An antibody Fv against translation initiation factor eIF-2B subunit gamma-like

The binder covers a surface of loops on translation initiation factor eIF-2B subunit gamma-like, from Amniota. The patch is mostly polar, with acidic and basic side chains mixed among a few small hydrophobic ones. All structures and binding outcomes here are computed predictions, with no experimental measurements behind them.

Target sequence: MKEGLCFRVSTLGLYIEANKQVSKLLPDLCPEEPLVHSSAQIVSKHLVGVDCLIGPDTQVGEKSSIKHSVIGSSCVVKDRVTLTNCLLMNSVTVEEGSNIQGSVICNNAVIENGADIKDCLVGNGQRIEAKAKRVNEVIVGNDQLMEI

Starting Fv: VH: QVQLQQSDAELVKPGASVKISCKASGYDFTDFTIHWVKQKPEQGLEWIGYIWPDDDDTKYNEKFKGKATLTADKSSSTAYMQLNSLTSEDSAVYFCKMGPYYYWGQGTTLTVSS VL: DIVMTQSQKFMSTSLGNRVSVTCKASQNIRNHLAWFQQKPGQSPKTLIYSATRRFSGVPDRFTGSGSGTDFTLTINNVQSEDLAEYFCQQDLKKPHTFGGGTKLEIK

Co-folded model of the target and the binder:
């Protein structure tokens, strides 16, 4: 995976729409089960929707619900996480109890316990603090603001 | 201002039971797991298990199943650990902890002596 | 169970020096490692989480590094108050497990 894969603010809407189109096509291509890489480890498989893609070496804890989402490689989704209409890139950590909706989470980002994130872009390596509530934000580091 | 205040040290006889409390303040008690850890001077730290206070869901280290029972009281923001059938091997300092690594209680020393 | 090994039980240093405490996991734990400091007679205090991230209020002289199976806590410019035992913990898989600890002494 390329380090620093980030989306410009101007393209966030397009990327989210592309992700939604992939999720809509999954049932037609793989009608009965989600596309889960053989090396992924999912504890509560019945909570993963058929419209999901889950990459290699990704771990999903117990009682975690995933719907309409694409998850990259080597992610760790802890227990009691809810992911809906999300793109998680590679090596993303989502700590226990977090709820993420309609968002793009870039490489190496960490979403701490019980965070509630809706319609956000979380940039490479960014940390979202425990119990944070973020809505409709672009969260990037200083080095990722060079579009100006 | 997160604080986990544990009950006082206990001196008990073998075969008895003890209940250690952990009162949380400074955050919404139901938002985080409460973990319990045993510390013996020469054996280091051992994870006992955790409880989700919102629905009393628990996980135990297999080593402590039957020995420890974790409960929580939402109305008092207090977690409890009961230790049964005490032996000298249970003499240790016991800690509660908010989440997997956030904040620690001050510890409760348990001495099991005849 | 994932075994966490801190091969050095004791380390001795002088004020102002740099020391490194190591921790090795028996299997890949990605970045799911925390470092705790326990001063004599006190409860543990969190220094580092997610292998590299400093917890709130922790001085910059404490840094964490590593991923996978090999992890390091580095203490730069050691101060007298750094006299403590240092433990690593993994929280990727249950049961969560701790290293055996490293006691830092200051000459």
């Amino acid at each position: 995976m390329k380090e620093g894969l980030c989306f410009r603010v101007s393209t966030l809407g397009l990327y989210i729409e592309a992700n939604k189109q992939v999720s809509k096509l999954l049932p037609d291509l793989c009608p009965e089960e989600p596309l889960v890489h053989s090396s992924a480890q999912i504890v509560s498989k019945h909570l993963v929707g058929v419209d999901c893609l889950i990459g290699p070496d990704t771990q999903v804890g117990e009682k975690s619900s995933i719907k309409h989402s694409v998850i990259g490689s080597s992610c760790v989704v802890k227990d009691r996480v809810t992911l809906t209409n999300c793109l998680l890139m590679n090596s993303v950590t989502v700590e226990e109890g977090s709820n993420i909706q309609g968002s793009v989470i870039c490489n190496n980002a960490v979403i701490e316990n019980g965070a509630d994130i809706k319609d956000c872009l979380v940039g490479n390596g960014q940390r979202i603090e425990a119990k944070a509530k973020r809505v409709n934000e672009v969260i990037v580091g200083n080095d990722q603001l060079m579009e100006i | 201002q997160v604080q986990l205040q544990q009950s006082d040290a206990e001196l008990v006889k073998p075969g008895a039971s003890v209940k250690i409390s952990c009162k949380a303040s400074g955050y919404d008690f139901t938002d985080f797991t409460i973990h319990w850890v045993k510390q013996k001077p020469e054996q280091g730290l051992e994870w006992i298990g955790y409880i989700w206070p919102d629905d009393d869901d628990t996980k135990y280290n297999e080593k402590f199943k039957g020995k420890a029972t974790l409960t929580a009281d939402k109305s008092s923001s207090t977690a409890y650990m009961q230790l049964n059938s005490l032996t000298s091997e249970d003499s240790a300092v016991y800690f509660c902890k908010m989440g997997p690594y956030y904040y620690w209680g001050q510890g409760t020393t348990l001495t099991v002596s005849s | 169970d994932i075994v966490m090994t801190q091969s050095q039980k004791f380390m001795s240093t002088s004020l102002g020096n740099r020391v490194s405490v190591t921790c090795k996991a028996s299997q890949n734990i990605r970045n799911h490692l925390a470092w705790f400091q326990q001063k004599p007679g006190q409860s543990p205090k969190t220094l580092i989480y997610s292998a590299t991230r400093r917890f709130s209020g922790v001085p910059d002289r404490f840094t964490g590094s590593g991923s996978g199976t090999d992890f390091t806590l580095t203490i730069n410019n050691v101060q007298s108050e750094d006299l403590a035992e240092y433990f690593c913990q993994q929280d990727l898989k249950k049961p969560h497990t701790f290293g055996g600890g490293t006691k830092l002494e200051i000459k």

Numbering runs sequentially along each chain and follows no antibody scheme. Binder residues carry the label VH or VL, and unlabelled residues belong to the target. Each mutant is made from, and compared with, the baseline, meaning the best design so far.

1. VH D57N removes the charge from a CDR-H2 aspartate that forms a salt bridge with Lys63. The mutation is predicted to weaken binding greatly and is dropped. The mutant cannot be placed reliably on the target, so its contacts are unknown. Since asparagine has nearly the same shape as aspartate, the charge is probably what matters.

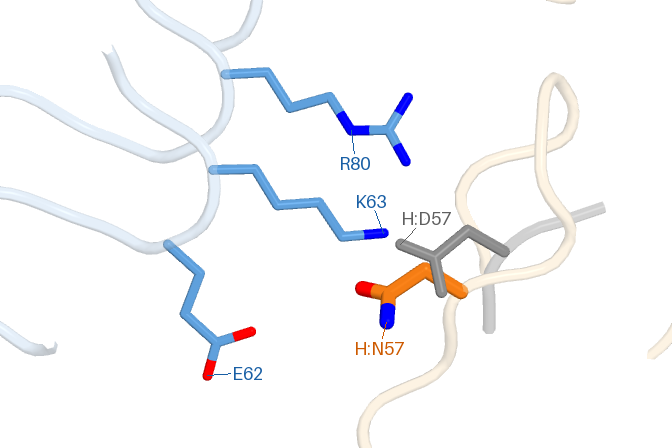
VH D57N with Glu62, Lys63 and Arg80, showing the old side chain in gray, the new one in orange and target residues in blue. Here and below, any dashes link polar atoms that lie close in one sampled model; the description keeps to bonds found in a majority of the models.

2. VL L92N puts a polar amide in place of a CDR-L3 leucine that rests against Gln59 and Val76. Predicted affinity falls far below that of the baseline, which stays as it is. No dependable bound structure emerges, but asparagine is plausibly a poor cover for the hydrophobic Val76.

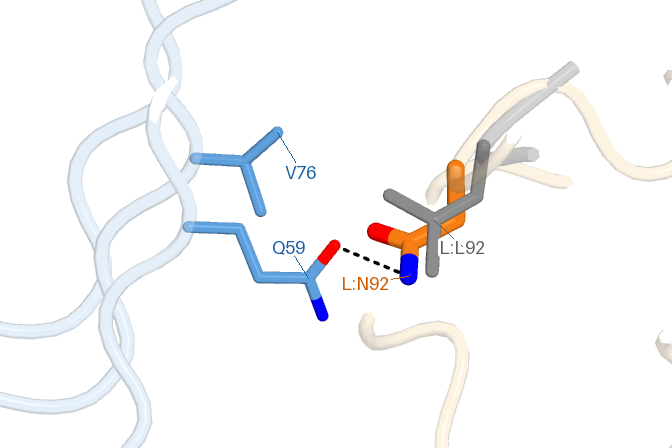
VL L92N with target residues Gln59 and Val76.

3. VL N31R lengthens a CDR-L1 residue that only grazes Thr93. With this mutation, binding is expected to improve, and the mutant becomes the baseline. The arginine hydrogen-bonds to the backbone of Ser91, so its longer reach probably gives a nearly idle position something to hold.

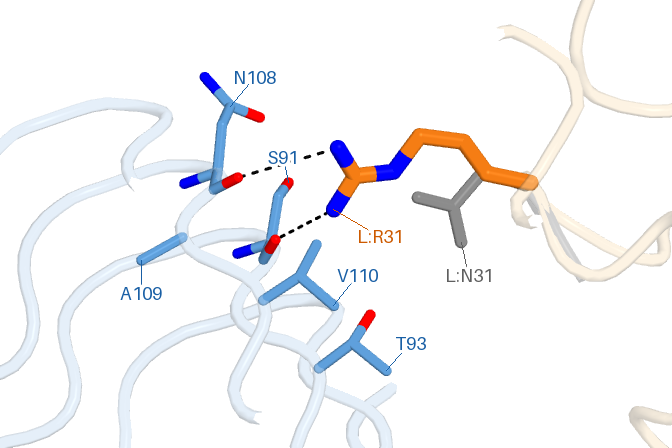
VL N31R with target residues Ser91, Thr93, Asn108, Ala109 and Val110.

4. VH D54T replaces a CDR-H2 aspartate that is salt-bridged to Arg80. The mutant is predicted to be about equivalent to the baseline and is not kept. Threonine hardly reaches Arg80, but VH Asp57 picks up a salt bridge to it, which may offset the loss.

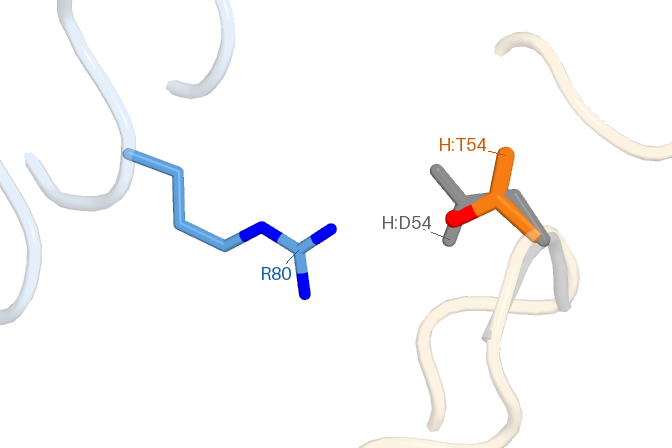
VH D54T with target residue Arg80.

5. VH Y102D replaces a CDR-H3 tyrosine that lies against Asn113 and hydrogen-bonds to it. The mutation weakens modelled binding, so the tyrosine stays. Aspartate makes no lasting contact, and VH Phe32 loses its packing against Ala130. VH Pro100 now meets Asn113, but apparently cannot make up for the missing ring.

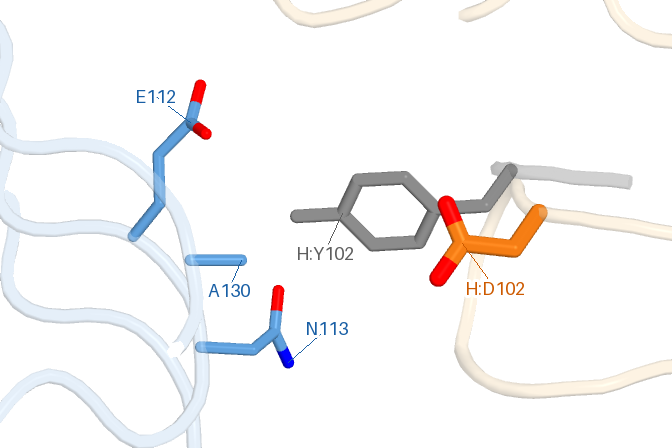
VH Y102D with target residues Glu112, Asn113 and Ala130.

6. VH D55I swaps another CDR-H2 aspartate paired with Arg80 for a branched hydrophobic residue. Computed affinity stands far below the baseline's, and the mutation is discarded. The mutant has no trustworthy placement on the target. Losing the charge pair may be responsible, or isoleucine may fit the loop poorly.

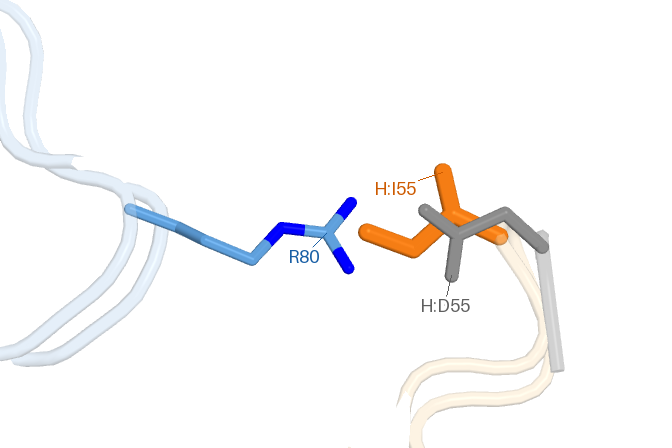
VH D55I, laid onto the earlier design's pose, with target residue Arg80.

7. VH F32E puts an acid in place of the CDR-H1 ring that contacts Asn113, Ala130 and Lys131. With glutamate here, binding is expected to weaken sharply, and the baseline holds. A salt bridge to Lys131 forms, but the ring's packing disappears, as does that of VH Asp31 against Lys131. One charge pair seems a poor substitute for this close fit.

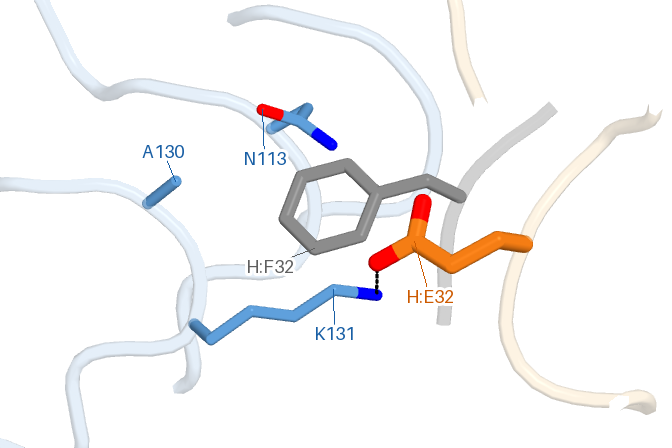
VH F32E with target residues Asn113, Ala130 and Lys131.

8. VL L92V shortens the leucine that sits against Val76 in the baseline. The prediction is worse for the mutant, so leucine remains. Valine still touches Val76, and the contacts alone do not explain the loss. Taken with the asparagine mutant, it suggests that both hydrophobicity and leucine's shape count.

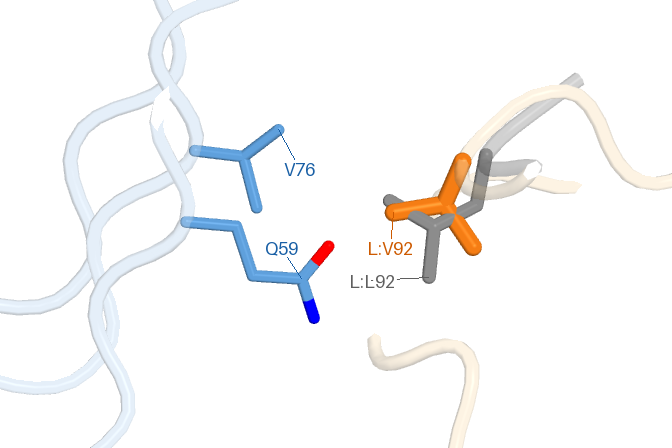
VL L92V with target residues Gln59 and Val76.

9. VL Y49F removes the hydroxyl from a framework tyrosine that leans on Glu112 and hydrogen-bonds to Glu112 and Arg127. The mutation lowers predicted affinity and is not adopted. Phenylalanine packs against both residues but hydrogen-bonds to neither, which points to the hydroxyl as the useful feature between these charged side chains.

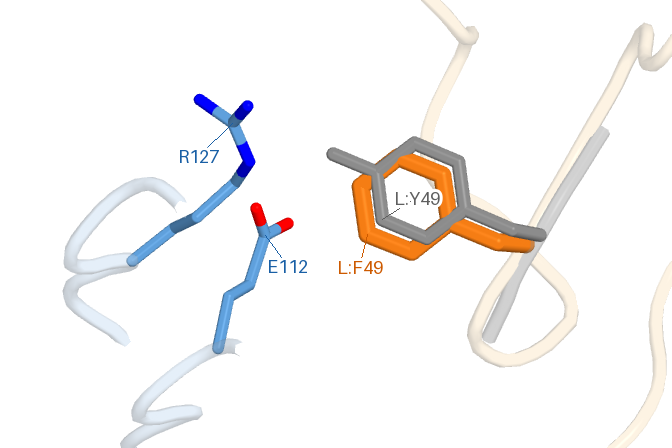
VL Y49F with target residues Glu112 and Arg127.

10. VH D31Y replaces a CDR-H1 aspartate that lies along Lys131 and forms a salt bridge with it. Modelled affinity is below that of the baseline, which is retained. Tyrosine keeps the packing without the salt bridge, and VH Tyr102 gains contact with Ala130. The lysine appears better served by an opposite charge here than by a larger surface.

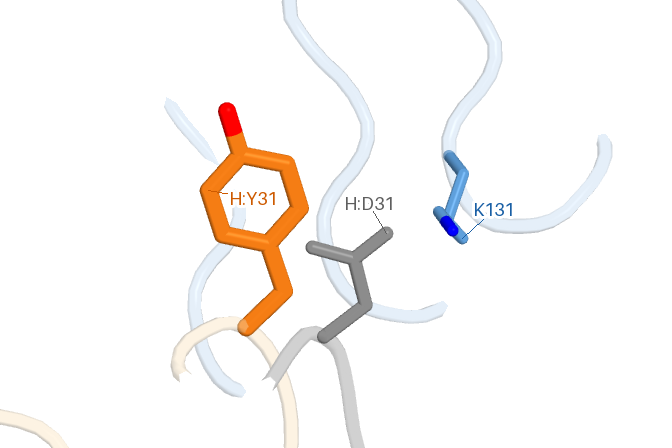
VH D31Y with target residue Lys131.

11. VL H32Q exchanges a CDR-L1 histidine, in contact with Val76 and Thr93, for a flexible amide. Binding is expected to strengthen, and this mutant becomes the baseline. Glutamine nestles against Val76 and Lys78 and hydrogen-bonds to Lys78 and Thr93, which probably accounts for much of the gain. Elsewhere, the VH Asp31 backbone bonds to Asn113, VH Asp57 pairs with Arg80, VL Arg53 meets Val110, and VL Asp91 is no longer near the like-charged Glu95. Hydrogen bonds from VH Tyr102 to Asn113 and from VL Arg30 to the Ser74 backbone are lost.

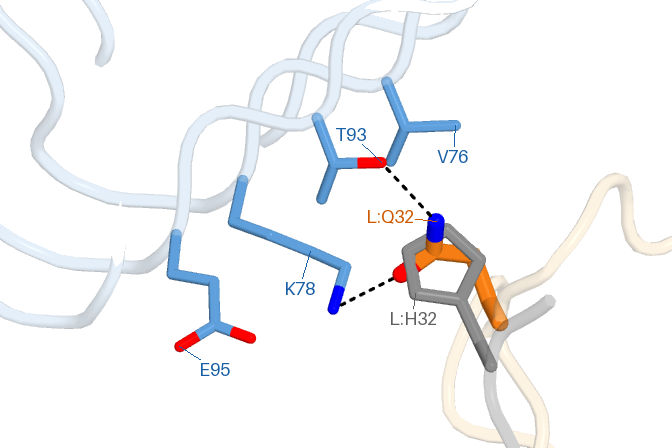
VL H32Q with target residues Val76, Lys78, Thr93 and Glu95.

12. VL Q32Y puts an aromatic ring in place of that glutamine, which engages Val76, Lys78 and Thr93. Against the baseline, the mutant is predicted to be much worse, and glutamine stays. Its position on the target is too uncertain for contacts to be read. Tyrosine may be too bulky and rigid for this space.

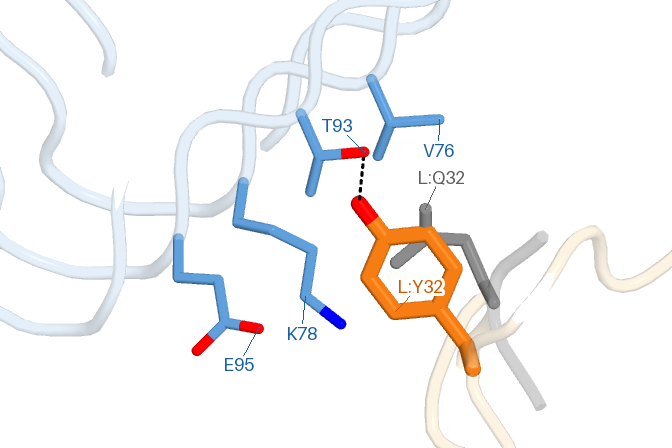
VL Q32Y with target residues Val76, Lys78, Thr93 and Glu95.

13. VH D54T, now made on the baseline carrying VL N31R/H32Q, again replaces an aspartate paired with Arg80. It leaves predicted binding essentially unchanged and is not carried forward. Threonine only brushes Arg80, and VL Asp91 is once more near Glu95. VH Asp55 and VH Asp57 probably give the arginine enough negative charge between them.

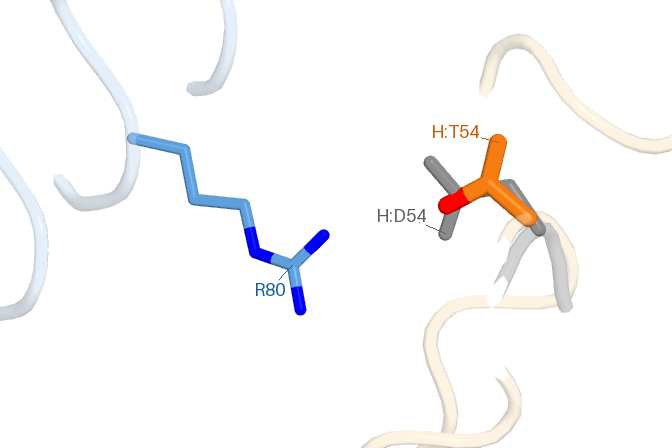
VH D54T with target residue Arg80.

14. VH F32Q substitutes a neutral amide for the ring that covers Asn113, Ala130 and Lys131. Computed affinity stands below the baseline's, so phenylalanine remains. The glutamine and VH Tyr102 each gain a hydrogen bond to Asn113, while the VH Asp31 backbone loses its own and VL Arg53 leaves Val110. As with glutamate, the missing ring contacts are the likely cost.

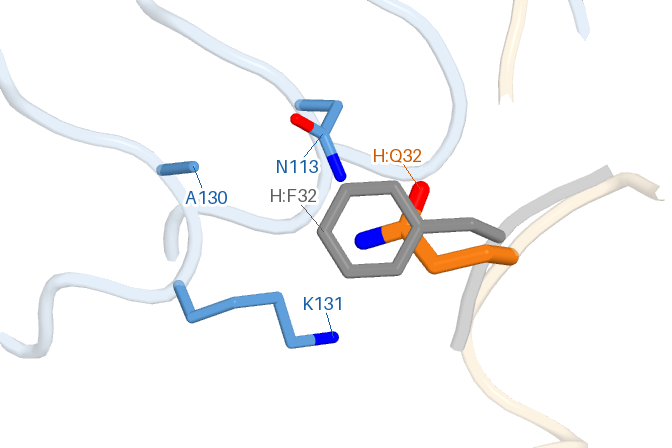
VH F32Q with target residues Asn113, Ala130 and Lys131.

15. VH Y50R brings a positive charge to a CDR-H2 position where tyrosine hydrogen-bonds to Asp79. With arginine in place, binding is predicted to improve, and the mutant becomes the baseline. The arginine forms salt bridges with Glu62 and Asp79, and VH Tyr102 gains a hydrogen bond to the Asn113 backbone. A cation spanning both acids probably suits this spot better than a neutral hydroxyl.

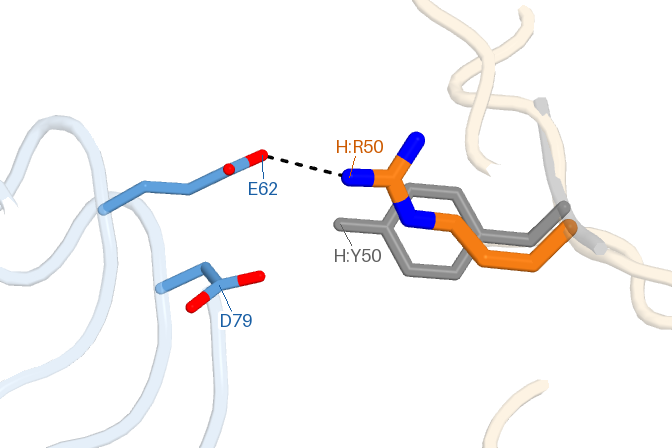
VH Y50R with target residues Glu62 and Asp79.

16. VH K59Y replaces a CDR-H2 lysine that is salt-bridged to Glu62. Mutant and baseline come out about equal in predicted binding, and lysine is retained. Tyrosine has no consistent contact with the target. The lost bridge may matter little because VH Arg50 also pairs with Glu62.

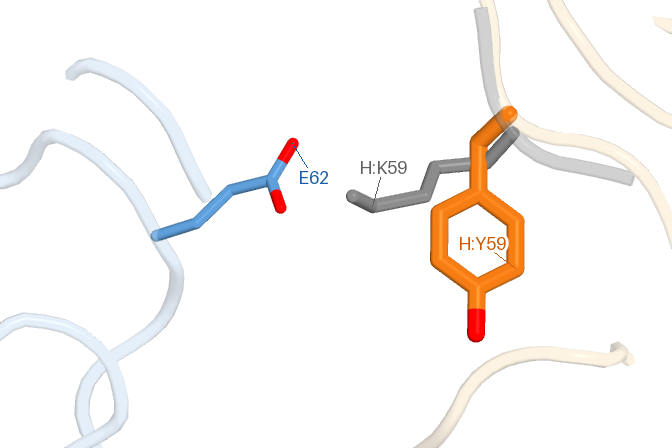
VH K59Y with target residue Glu62.

17. VL Q32E turns the glutamine that touches Val76 and hydrogen-bonds to Lys78 and Thr93 into its acidic counterpart. The mutation leaves modelled binding about the same, and the baseline stands. Glutamate packs against all three residues, keeps the Thr93 bond and forms a salt bridge with Lys78, while the VL Asp91 backbone loses its bond to that lysine. This loss, or the cost of stripping water from a charge, may cancel the new bridge.

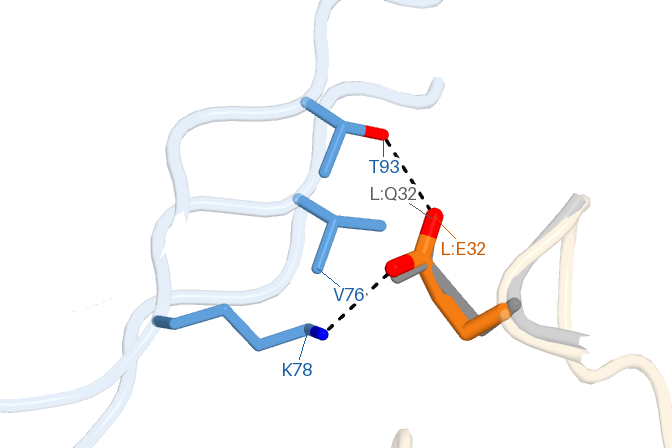
VL Q32E with target residues Val76, Lys78 and Thr93.

The best design overall is mutant 15, which carries VH Y50R and VL N31R/H32Q. It is predicted to bind far better than the starting Fv, and its interface is modelled with confidence.

Final Fv: VH: QVQLQQSDAELVKPGASVKISCKASGYDFTDFTIHWVKQKPEQGLEWIGRIWPDDDDTKYNEKFKGKATLTADKSSSTAYMQLNSLTSEDSAVYFCKMGPYYYWGQGTTLTVSS VL: DIVMTQSQKFMSTSLGNRVSVTCKASQNIRRQLAWFQQKPGQSPKTLIYSATRRFSGVPDRFTGSGSGTDFTLTINNVQSEDLAEYFCQQDLKKPHTFGGGTKLEIK

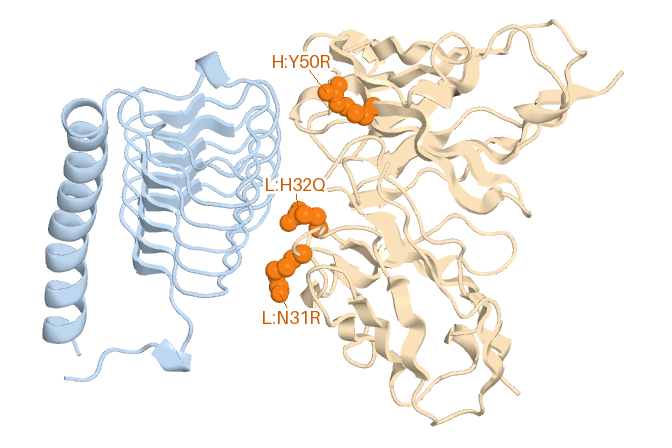
The whole final complex, with the target in pale blue, the binder in pale orange and the side chains that differ from the start as orange spheres.

Against this target, the predictions favor matching charges locally. That means arginine at VH 50 for Glu62 and Asp79, aspartate at VH 55 for Arg80, aspartate at VH 57 for Lys63 and Arg80, and aspartate at VH 31 for Lys131. For hydrogen bonding, they favor arginine at VL 31, glutamine or glutamate at VL 32 facing Lys78 and Thr93, and tyrosine at VL 49 facing Glu112 and Arg127. The role of VL Arg31 is less certain, since its Ser91 bond does not appear in the final model. The preferred packing comes from VH Phe32 and VH Tyr102 around Asn113 and Ala130, and from VL Leu92 over Val76.

VH 54 and VH 59 each tolerate the substitution tried, apparently because neighbors serve the same target charges. The predictions argue against removing the acids at VH 31, VH 55 or VH 57, trading the packing rings for acids or amides, losing the VL Tyr49 hydroxyl, making VL 92 shorter or polar, and placing a ring as large as tyrosine at VL 32.